A binder for this site on ureidoglycolate lyase from Rhizobium leguminosarum bv. trifolii faces a mixed chemical problem. Aromatic and aliphatic side chains lie among charged ones, many of them acidic, so the nonpolar surface must be covered without leaving buried charges unpaired.

Target sequence: MPEFLDIRPLTSAAFAAFGEVIEADPASMRLINGGTTERFHALAAAEAAGEGARVIINLFRGQPRNFPYDVDMMERHPFGSQSFSPVSGRPFLVVVSEDESGRPGRPQVFLARGDQGVNYRRNVWHHPLMALGEVSDFLVVDRDGAGNNLEEFFFETPYIIKEPAL

Starting minibinder, 84 residues: SRSERSARRRRQRRENGLQSPLEKFLEELLESVRKKQHKARKDFSKRKKKGGVSLGDEKRYQKIDNKFEKAVAFLYKLLDKLFP

Folding the sequences together gives this model.
Amino acid sequence: MPEFLDIRPLTSAAFAAFGEVIEADPASMRLINGGTTERFHALAAAEAAGEGARVIINLFRGQPRNFPYDVDMMERHPFGSQSFSPVSGRPFLVVVSEDESGRPGRPQVFLARGDQGVNYRRNVWHHPLMALGEVSDFLVVDRDGAGNNLEEFFFETPYIIKEPAL
Amino acid sequence: SRSERSARRRRQRRENGLQSPLEKFLEELLESVRKKQHKARKDFSKRKKKGGVSLGDEKRYQKIDNKFEKAVAFLYKLLDKLFP
Repeated sequence: MPEFLDIRPLTSAAFAAFGEVIEADPASMRLINGGTTERFHALAAAEAAGEGARVIINLFRGQPRNFPYDVDMMERHPFGSQSFSPVSGRPFLVVVSEDESGRPGRPQVFLARGDQGVNYRRNVWHHPLMALGEVSDFLVVDRDGAGNNLEEFFFETPYIIKEPAL
Repeated sequence: SRSERSARRRRQRRENGLQSPLEKFLEELLESVRKKQHKARKDFSKRKKKGGVSLGDEKRYQKIDNKFEKAVAFLYKLLDKLFP
């Protein structure tokens, strides 16, 4: 039987096992440029493993999803991190799992505000980008390099995400 | 939630043999569509790993998957509305 997943607000504390939240965190703030600029320093560090691999910057254009939504698989990137920052300023869903002996556990679902991004650390289980409401653009920083950087796992029974309250 | 409570009540009726013919039909249809989508997603993932998937193949797949996704969402909502 399918299981319904709860949706939680995205916070750094709740997301800590999976990666970092990219937001204007006061604890990371440094004044620069003679005091005219607040720099939120080192919110995440991009990872790109392998000979000749490099960090690249992409724009992703995501179609909004339809709810209730079946989460039937998770993916991970063994050789690099991947960050998503919403340039359209709209909320989106972040779906991640802890690793359980090489397979994804029960997914956790976070509702990100349009002023929050995420960084998935290298090899963290996540569901592909889930835009909400409208077509949405994301600045994505991830790895370019050799080797197979995609691992997928399909659940025997999908989980269900109900429509988020916005 | 209301949707979760509705799904729990529908499961309980199914397990106890108390579904109306319409409720039974719609649940069977929903599960059929969900299984077809799940299989199609797995099969396409396998094709991509083997290589040889063109942009045209990808576009055709995405159109089909979008139709499945909308149908699944519609059937969940219909069951919640008719059989709360």

All structures and binding changes here are computed from predicted interfaces, and none is measured. Each round modifies the best design so far, called the reference, and is compared with it. Residues belong to the binder unless marked as the target's.

Round 1 tests H38D+N66S+V72D. H38, on helix 2, hydrogen-bonds to target D72 and the target F155 backbone and rests against target F154; on helix 3, N66 and V72 graze target N66 and D70, respectively. The combination is expected to weaken the complex greatly. No reliable pose emerges, possibly because the new carboxylates repel the target's aspartates.

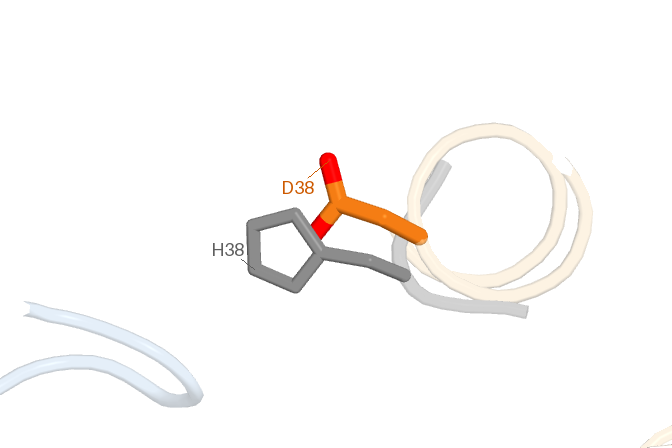
H38D, with the old binder laid onto the new pose, the old side chain gray and the new orange; target residues, elsewhere blue, are too distant to draw. Only one of the repeated predictions is pictured each time, with dashes for its possible hydrogen bonds; the description keeps to bonds found in a majority of the models.

Round 2 tests E4V+H38R+Y76M. Alongside H38, it alters E4, which lies against target F4, and Y76, which covers target P68 and I160 and hydrogen-bonds to target D70. Should it be adopted, the model suggests, the target will probably be held more weakly. R38 gains a salt bridge to target E156, but the lost hydrogen bonds to target D70 and D72 may outweigh it.

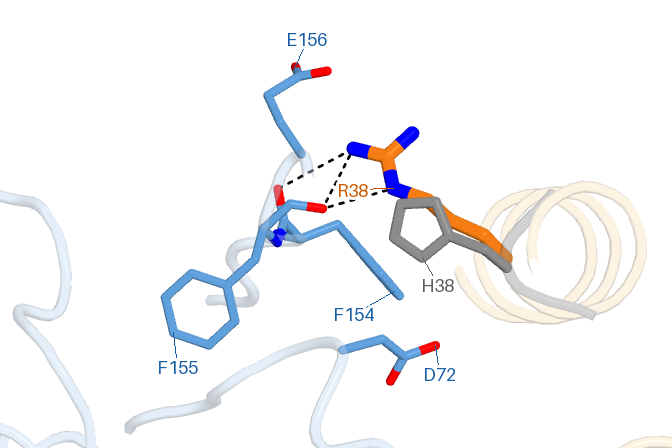
H38R with target D72, F154, F155 and E156.

Round 3 tests S1D+R11Q+N66M. S1 touches target K162, R11 touches target M1, and N66 grazes target N66. The variant shows improved predicted binding and becomes the reference. Q11 keeps its contact, M66 brushes target residues 63 to 66, and D1 sits loosely by target K162. Charge attraction there may help, though the contacts offer no clear explanation.

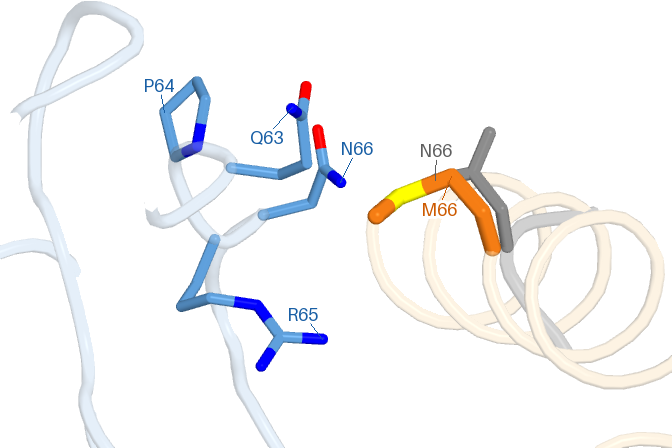
N66M with target Q63, P64, R65 and N66.

Round 4 tests R34K+D65Y. R34 forms a salt bridge with target D70, and D65 skims target R65. The pair leaves modelled binding about unchanged and is not kept. K34 preserves the bridge and Y65 makes only glancing contacts, which may explain the tie.

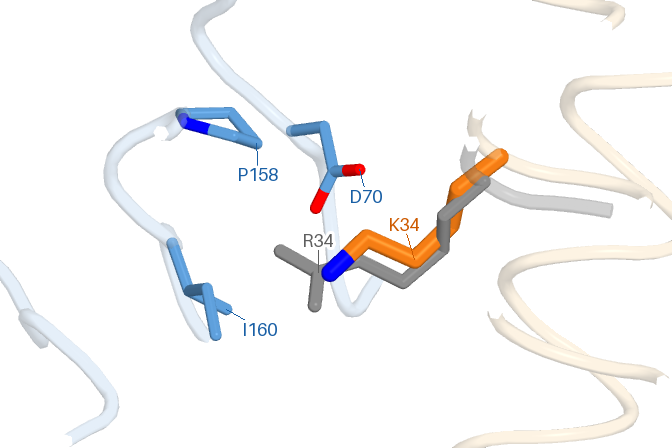
R34K with target D70, P158 and I160.

Round 5 tests R34Q+K48R, replacing the same bridging arginine and a lysine with no stable partner. This sequence is predicted to bind more tightly and becomes the reference. Q34 hydrogen-bonds to target D70, Y76 now also packs against that aspartate, and R48 just reaches target E152. A neutral donor apparently suffices at position 34, although either replacement could supply the gain.

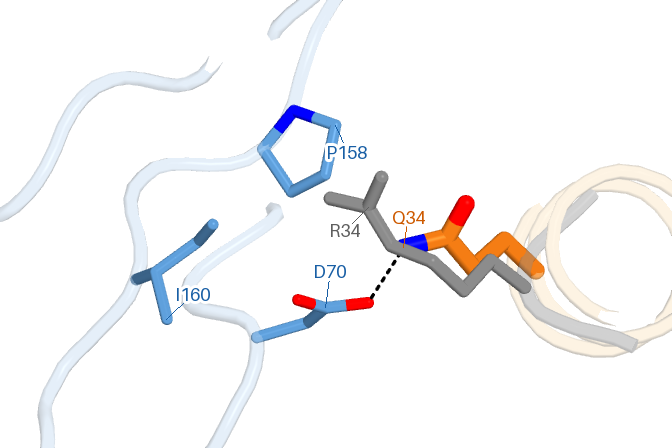
R34Q with target D70, P158 and I160.

Round 6 tests L18T+K35A+K77R. Of these, only K77 steadily engages the target, bonding to its F67 backbone and lying against its P68. According to the prediction, the variant binds much like the reference, which stays. R77 keeps the backbone bond, while T18 and A35 remain unengaged, plausibly leaving little net change.

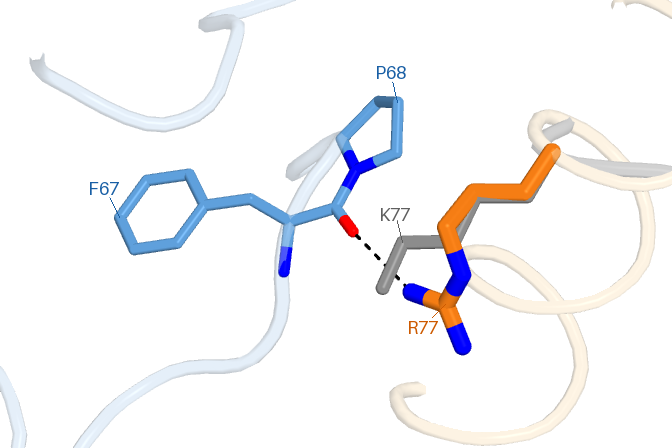
K77R with target F67 and P68.

Round 7 tests L18T+K77R, changing the same loop leucine and backbone-bonding lysine while retaining K35. The pair is expected to leave the complex essentially unchanged and is set aside. R77 maintains both lysine contacts, and comparison with round 6 suggests that K35 matters little.

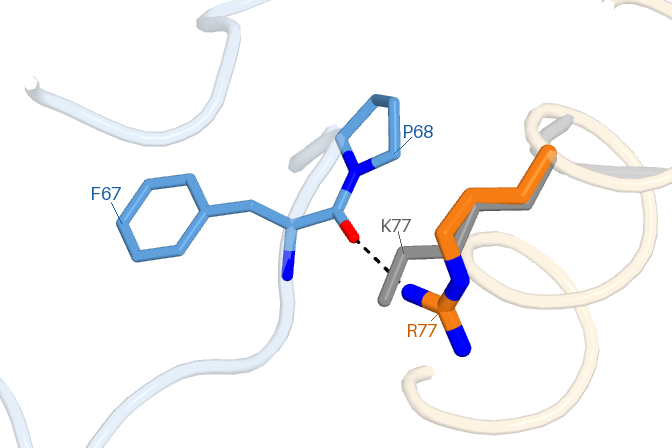
K77R beside target F67 and P68.

Round 8 tests Q11M+K42L. Q11 lies against target M1 and P2, and K42 against target F154. Should these replacements be adopted, the target is predicted to be held more weakly. Both new side chains keep those partners, but H38 loses its bond to the target F155 backbone. Added hydrophobicity seems to offer no compensation.

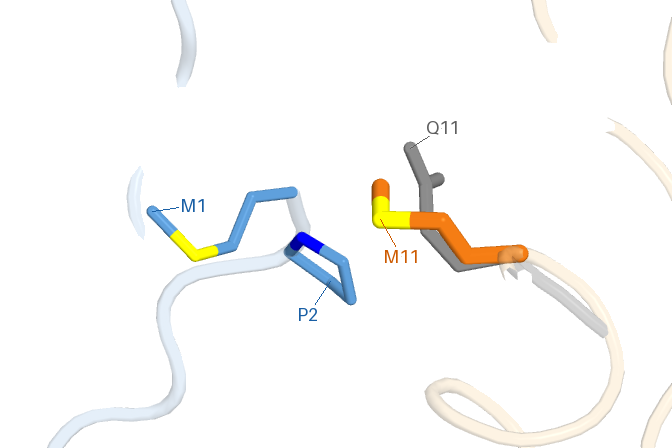
Q11M with target M1 and P2.

Round 9 tests S3Q+E4L+S45V. S3 skims target F4 and K162, E4 touches target F4, and S45 hydrogen-bonds to target E152 while contacting target F154. The variant shows reduced computed binding. Q3 meets target K162 and L4 stays on target F4, but V45 covers target E152 without a hydroxyl to offer, a likely cost.

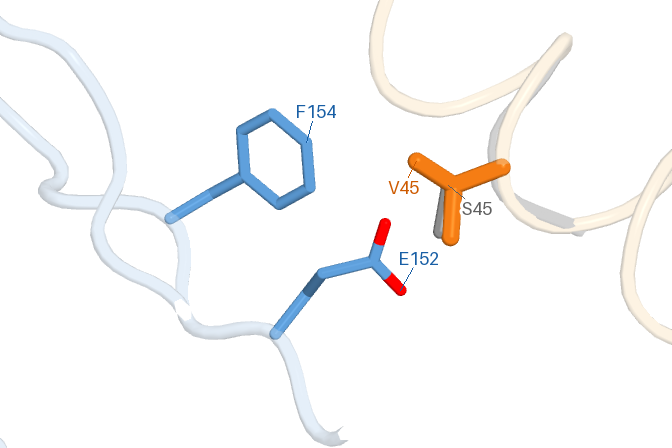
S45V with target E152 and F154.

Round 10 tests D1W+H38Y+V72K. In the reference, D1 forms a salt bridge with target K162, H38 bonds to target D72, and V72 grazes target D70. The combination weakens predicted binding. K72 gains a salt bridge to target D70, but W1 gives up the charge pair and Y38 the bond to target D72, perhaps a poor exchange.

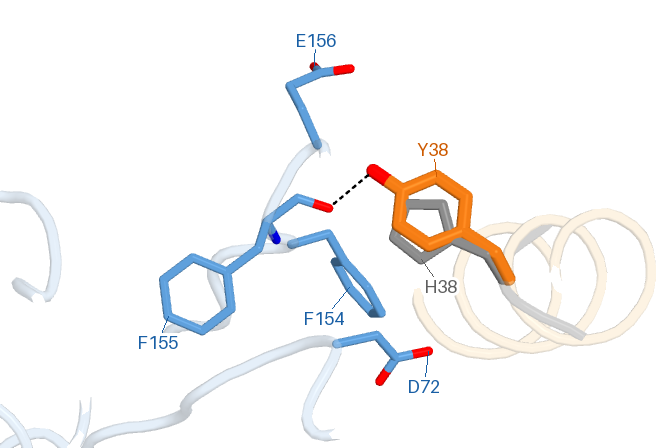
H38Y with target D72, F154, F155 and E156.

Round 11 tests S45H+K70S+Y76F. The S45 and Y76 hydroxyls bond to target E152 and D70, respectively, and K70 leans on target N66. This sequence is modelled to bind far more loosely. H45 still bonds to target E152 and S70 bonds to target N66, while F76 retains target P68 and I160 but loses target D70. The missing tyrosine hydroxyl and added bulk at position 45 are both plausible causes.

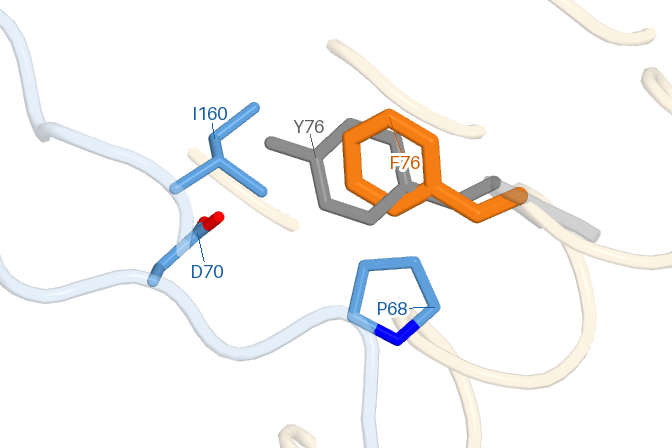
Y76F with target P68, D70 and I160.

Round 12 tests Q34I+A73L. Q34 bonds to target D70, and A73 sits against target loop residues N66 and F67. According to the prediction, the variant binds far worse than the reference. It cannot be placed with confidence; leucine may crowd the loop, and isoleucine cannot replace the glutamine's hydrogen bond.

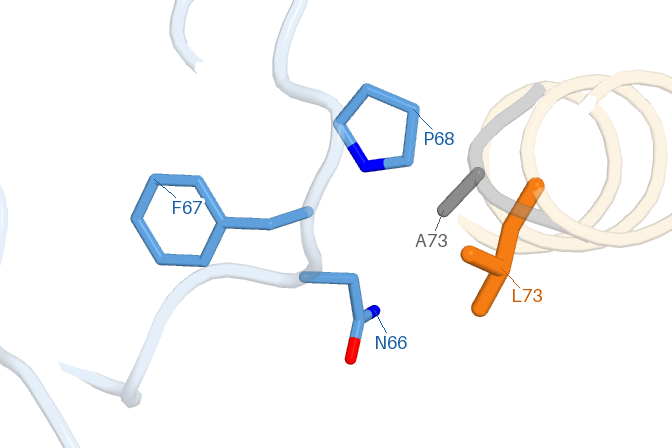
A73L with target N66, F67 and P68.

Round 13 tests S3Q+R41K+K77R. S3 lightly touches target F4 and K162, R41 pairs with target D72, and K77 meets target F67 and P68. The set is expected to strengthen the complex slightly and becomes the reference. K41 and R77 conserve their contacts, while Q3 settles against target K162 and A7 reaches target P2. This extra packing may account for the small gain.

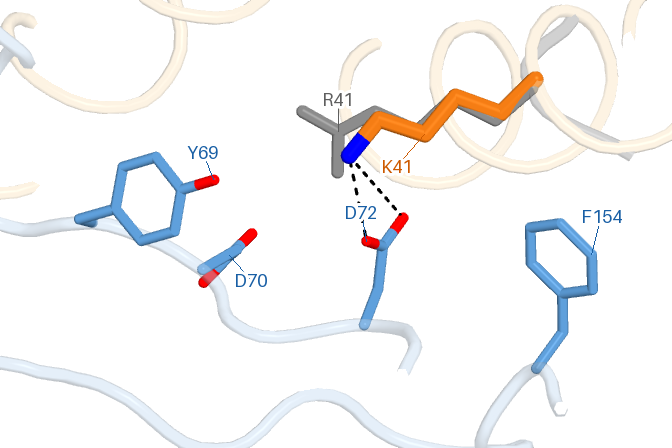
R41K with target Y69, D70, D72 and F154.

Round 14 tests S45F+A73Y+Y76V. S45 contacts target E152 and F154, A73 abuts the target loop, and Y76 spans target P68, D70 and I160. Should the set be adopted, the target is expected to be held far more weakly. No dependable pose results, perhaps because rings overfill two close contacts while valine lacks tyrosine's reach.

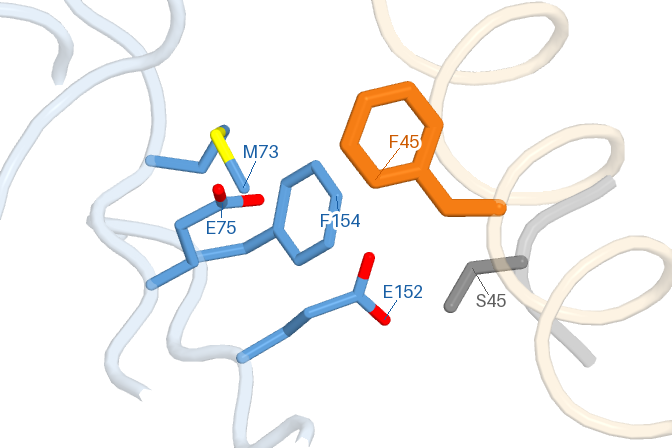
S45F with target M73, E75, E152 and F154.

Round 15 tests A7N+M66N. A7 rests on target P2 and F4, and M66 brushes target Q63 and N66. The variant shows reduced predicted binding. N7 loses target P2, binder N66 no longer reaches target Q63, and packing by Q3, S45 and R77 also diminishes. Polar amides may fit these spots less well.

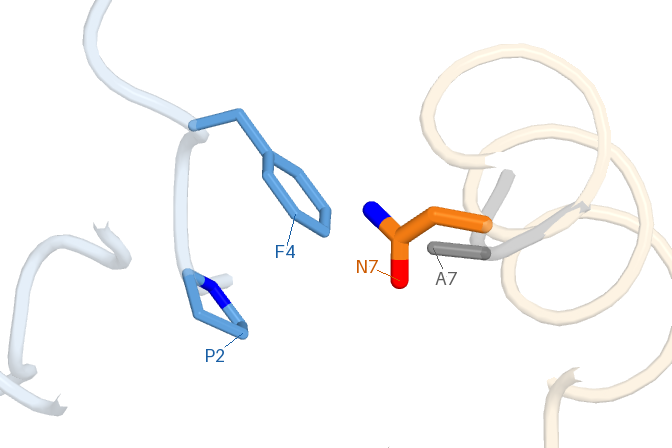
A7N with target P2 and F4.

Round 16 tests Q34P+E69Y+A73V. Q34 bonds to target D70 and A73 meets target N66 and F67, while E69 forms a salt bridge with target R65 and hydrogen bonds with target N66. The combination greatly weakens modelled binding. The pose is uncertain, but proline could distort helix 2, tyrosine removes the charge pairing, and valine may crowd the loop.

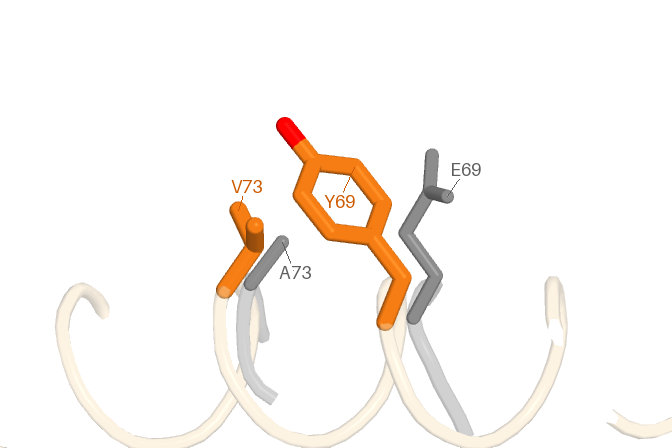
E69Y+A73V, with the old binder laid onto the new pose and no target residue near enough to draw.

Round 17 tests D1S+Q34R+Q37H. D1 pairs with target K162, Q34 bonds to target D70, and Q37 has no lasting partner. This sequence is predicted to bind more loosely. R34 regains its salt bridge, S1 cannot form one, and H37 stays unengaged. The loss may reflect the partial reversal of rounds 3 and 5.

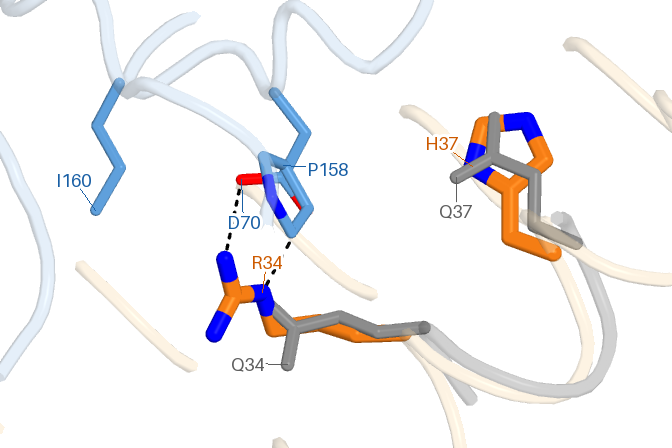
Q34R+Q37H with target D70, P158 and I160.

Round 18 tests K50E+M66Q. K50 makes no persistent contact, and M66 skims target Q63 and N66. According to the prediction, the variant binds about as well as the reference, which is retained. Neither new residue steadily touches the target, suggesting that both positions are peripheral.

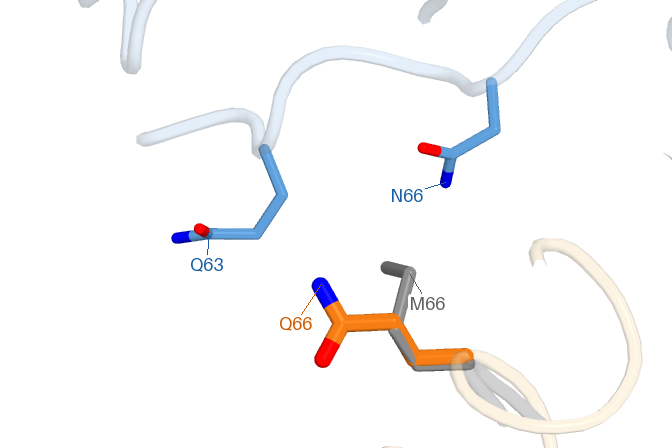
M66Q with target Q63 and N66.

The best design overall comes from round 13, carries S1D+S3Q+R11Q+R34Q+R41K+K48R+N66M+K77R, and is predicted to bind far better than the start, with a confidently modelled interface.

Final sequence: DRQERSARRRQQRRENGLQSPLEKFLEELLESVQKKQHKAKKDFSKRRKKGGVSLGDEKRYQKIDMKFEKAVAFLYRLLDKLFP

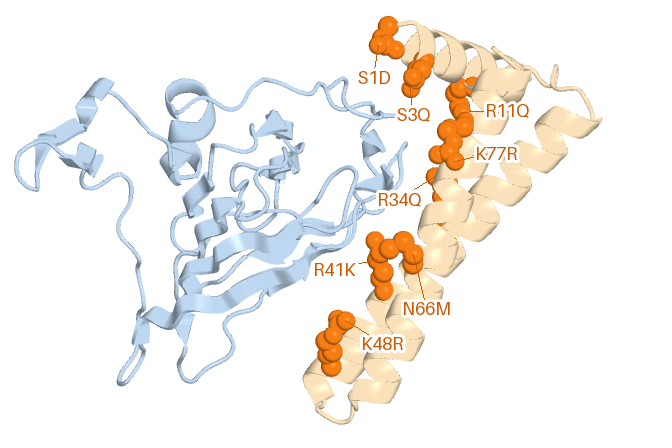
The final complex, with the target pale blue, the binder pale orange and side chains that differ from the start as orange spheres.

The predictions favor side chains that both pack against this target and satisfy its carboxylates, although grouped replacements leave individual preferences as inferences. On helix 2, that means Q34 bonding to target D70, H38 and a cation at 41 engaging target D72, and a small hydroxyl at 45 for target E152, with H38, K42 and S45 covering target F154. On helix 3, they favor an acid at 69 for target R65 and N66, alanine at 73, tyrosine at 76, and lysine or arginine at 77 for the target F67 backbone. Near the binder's N-terminus, D1 and Q3 suit target K162, and A7 suits target P2 and F4. They disfavor enlarging positions 45 and 73, placing acids opposite the target's aspartates, and trading polar interface contacts for hydrophobic bulk.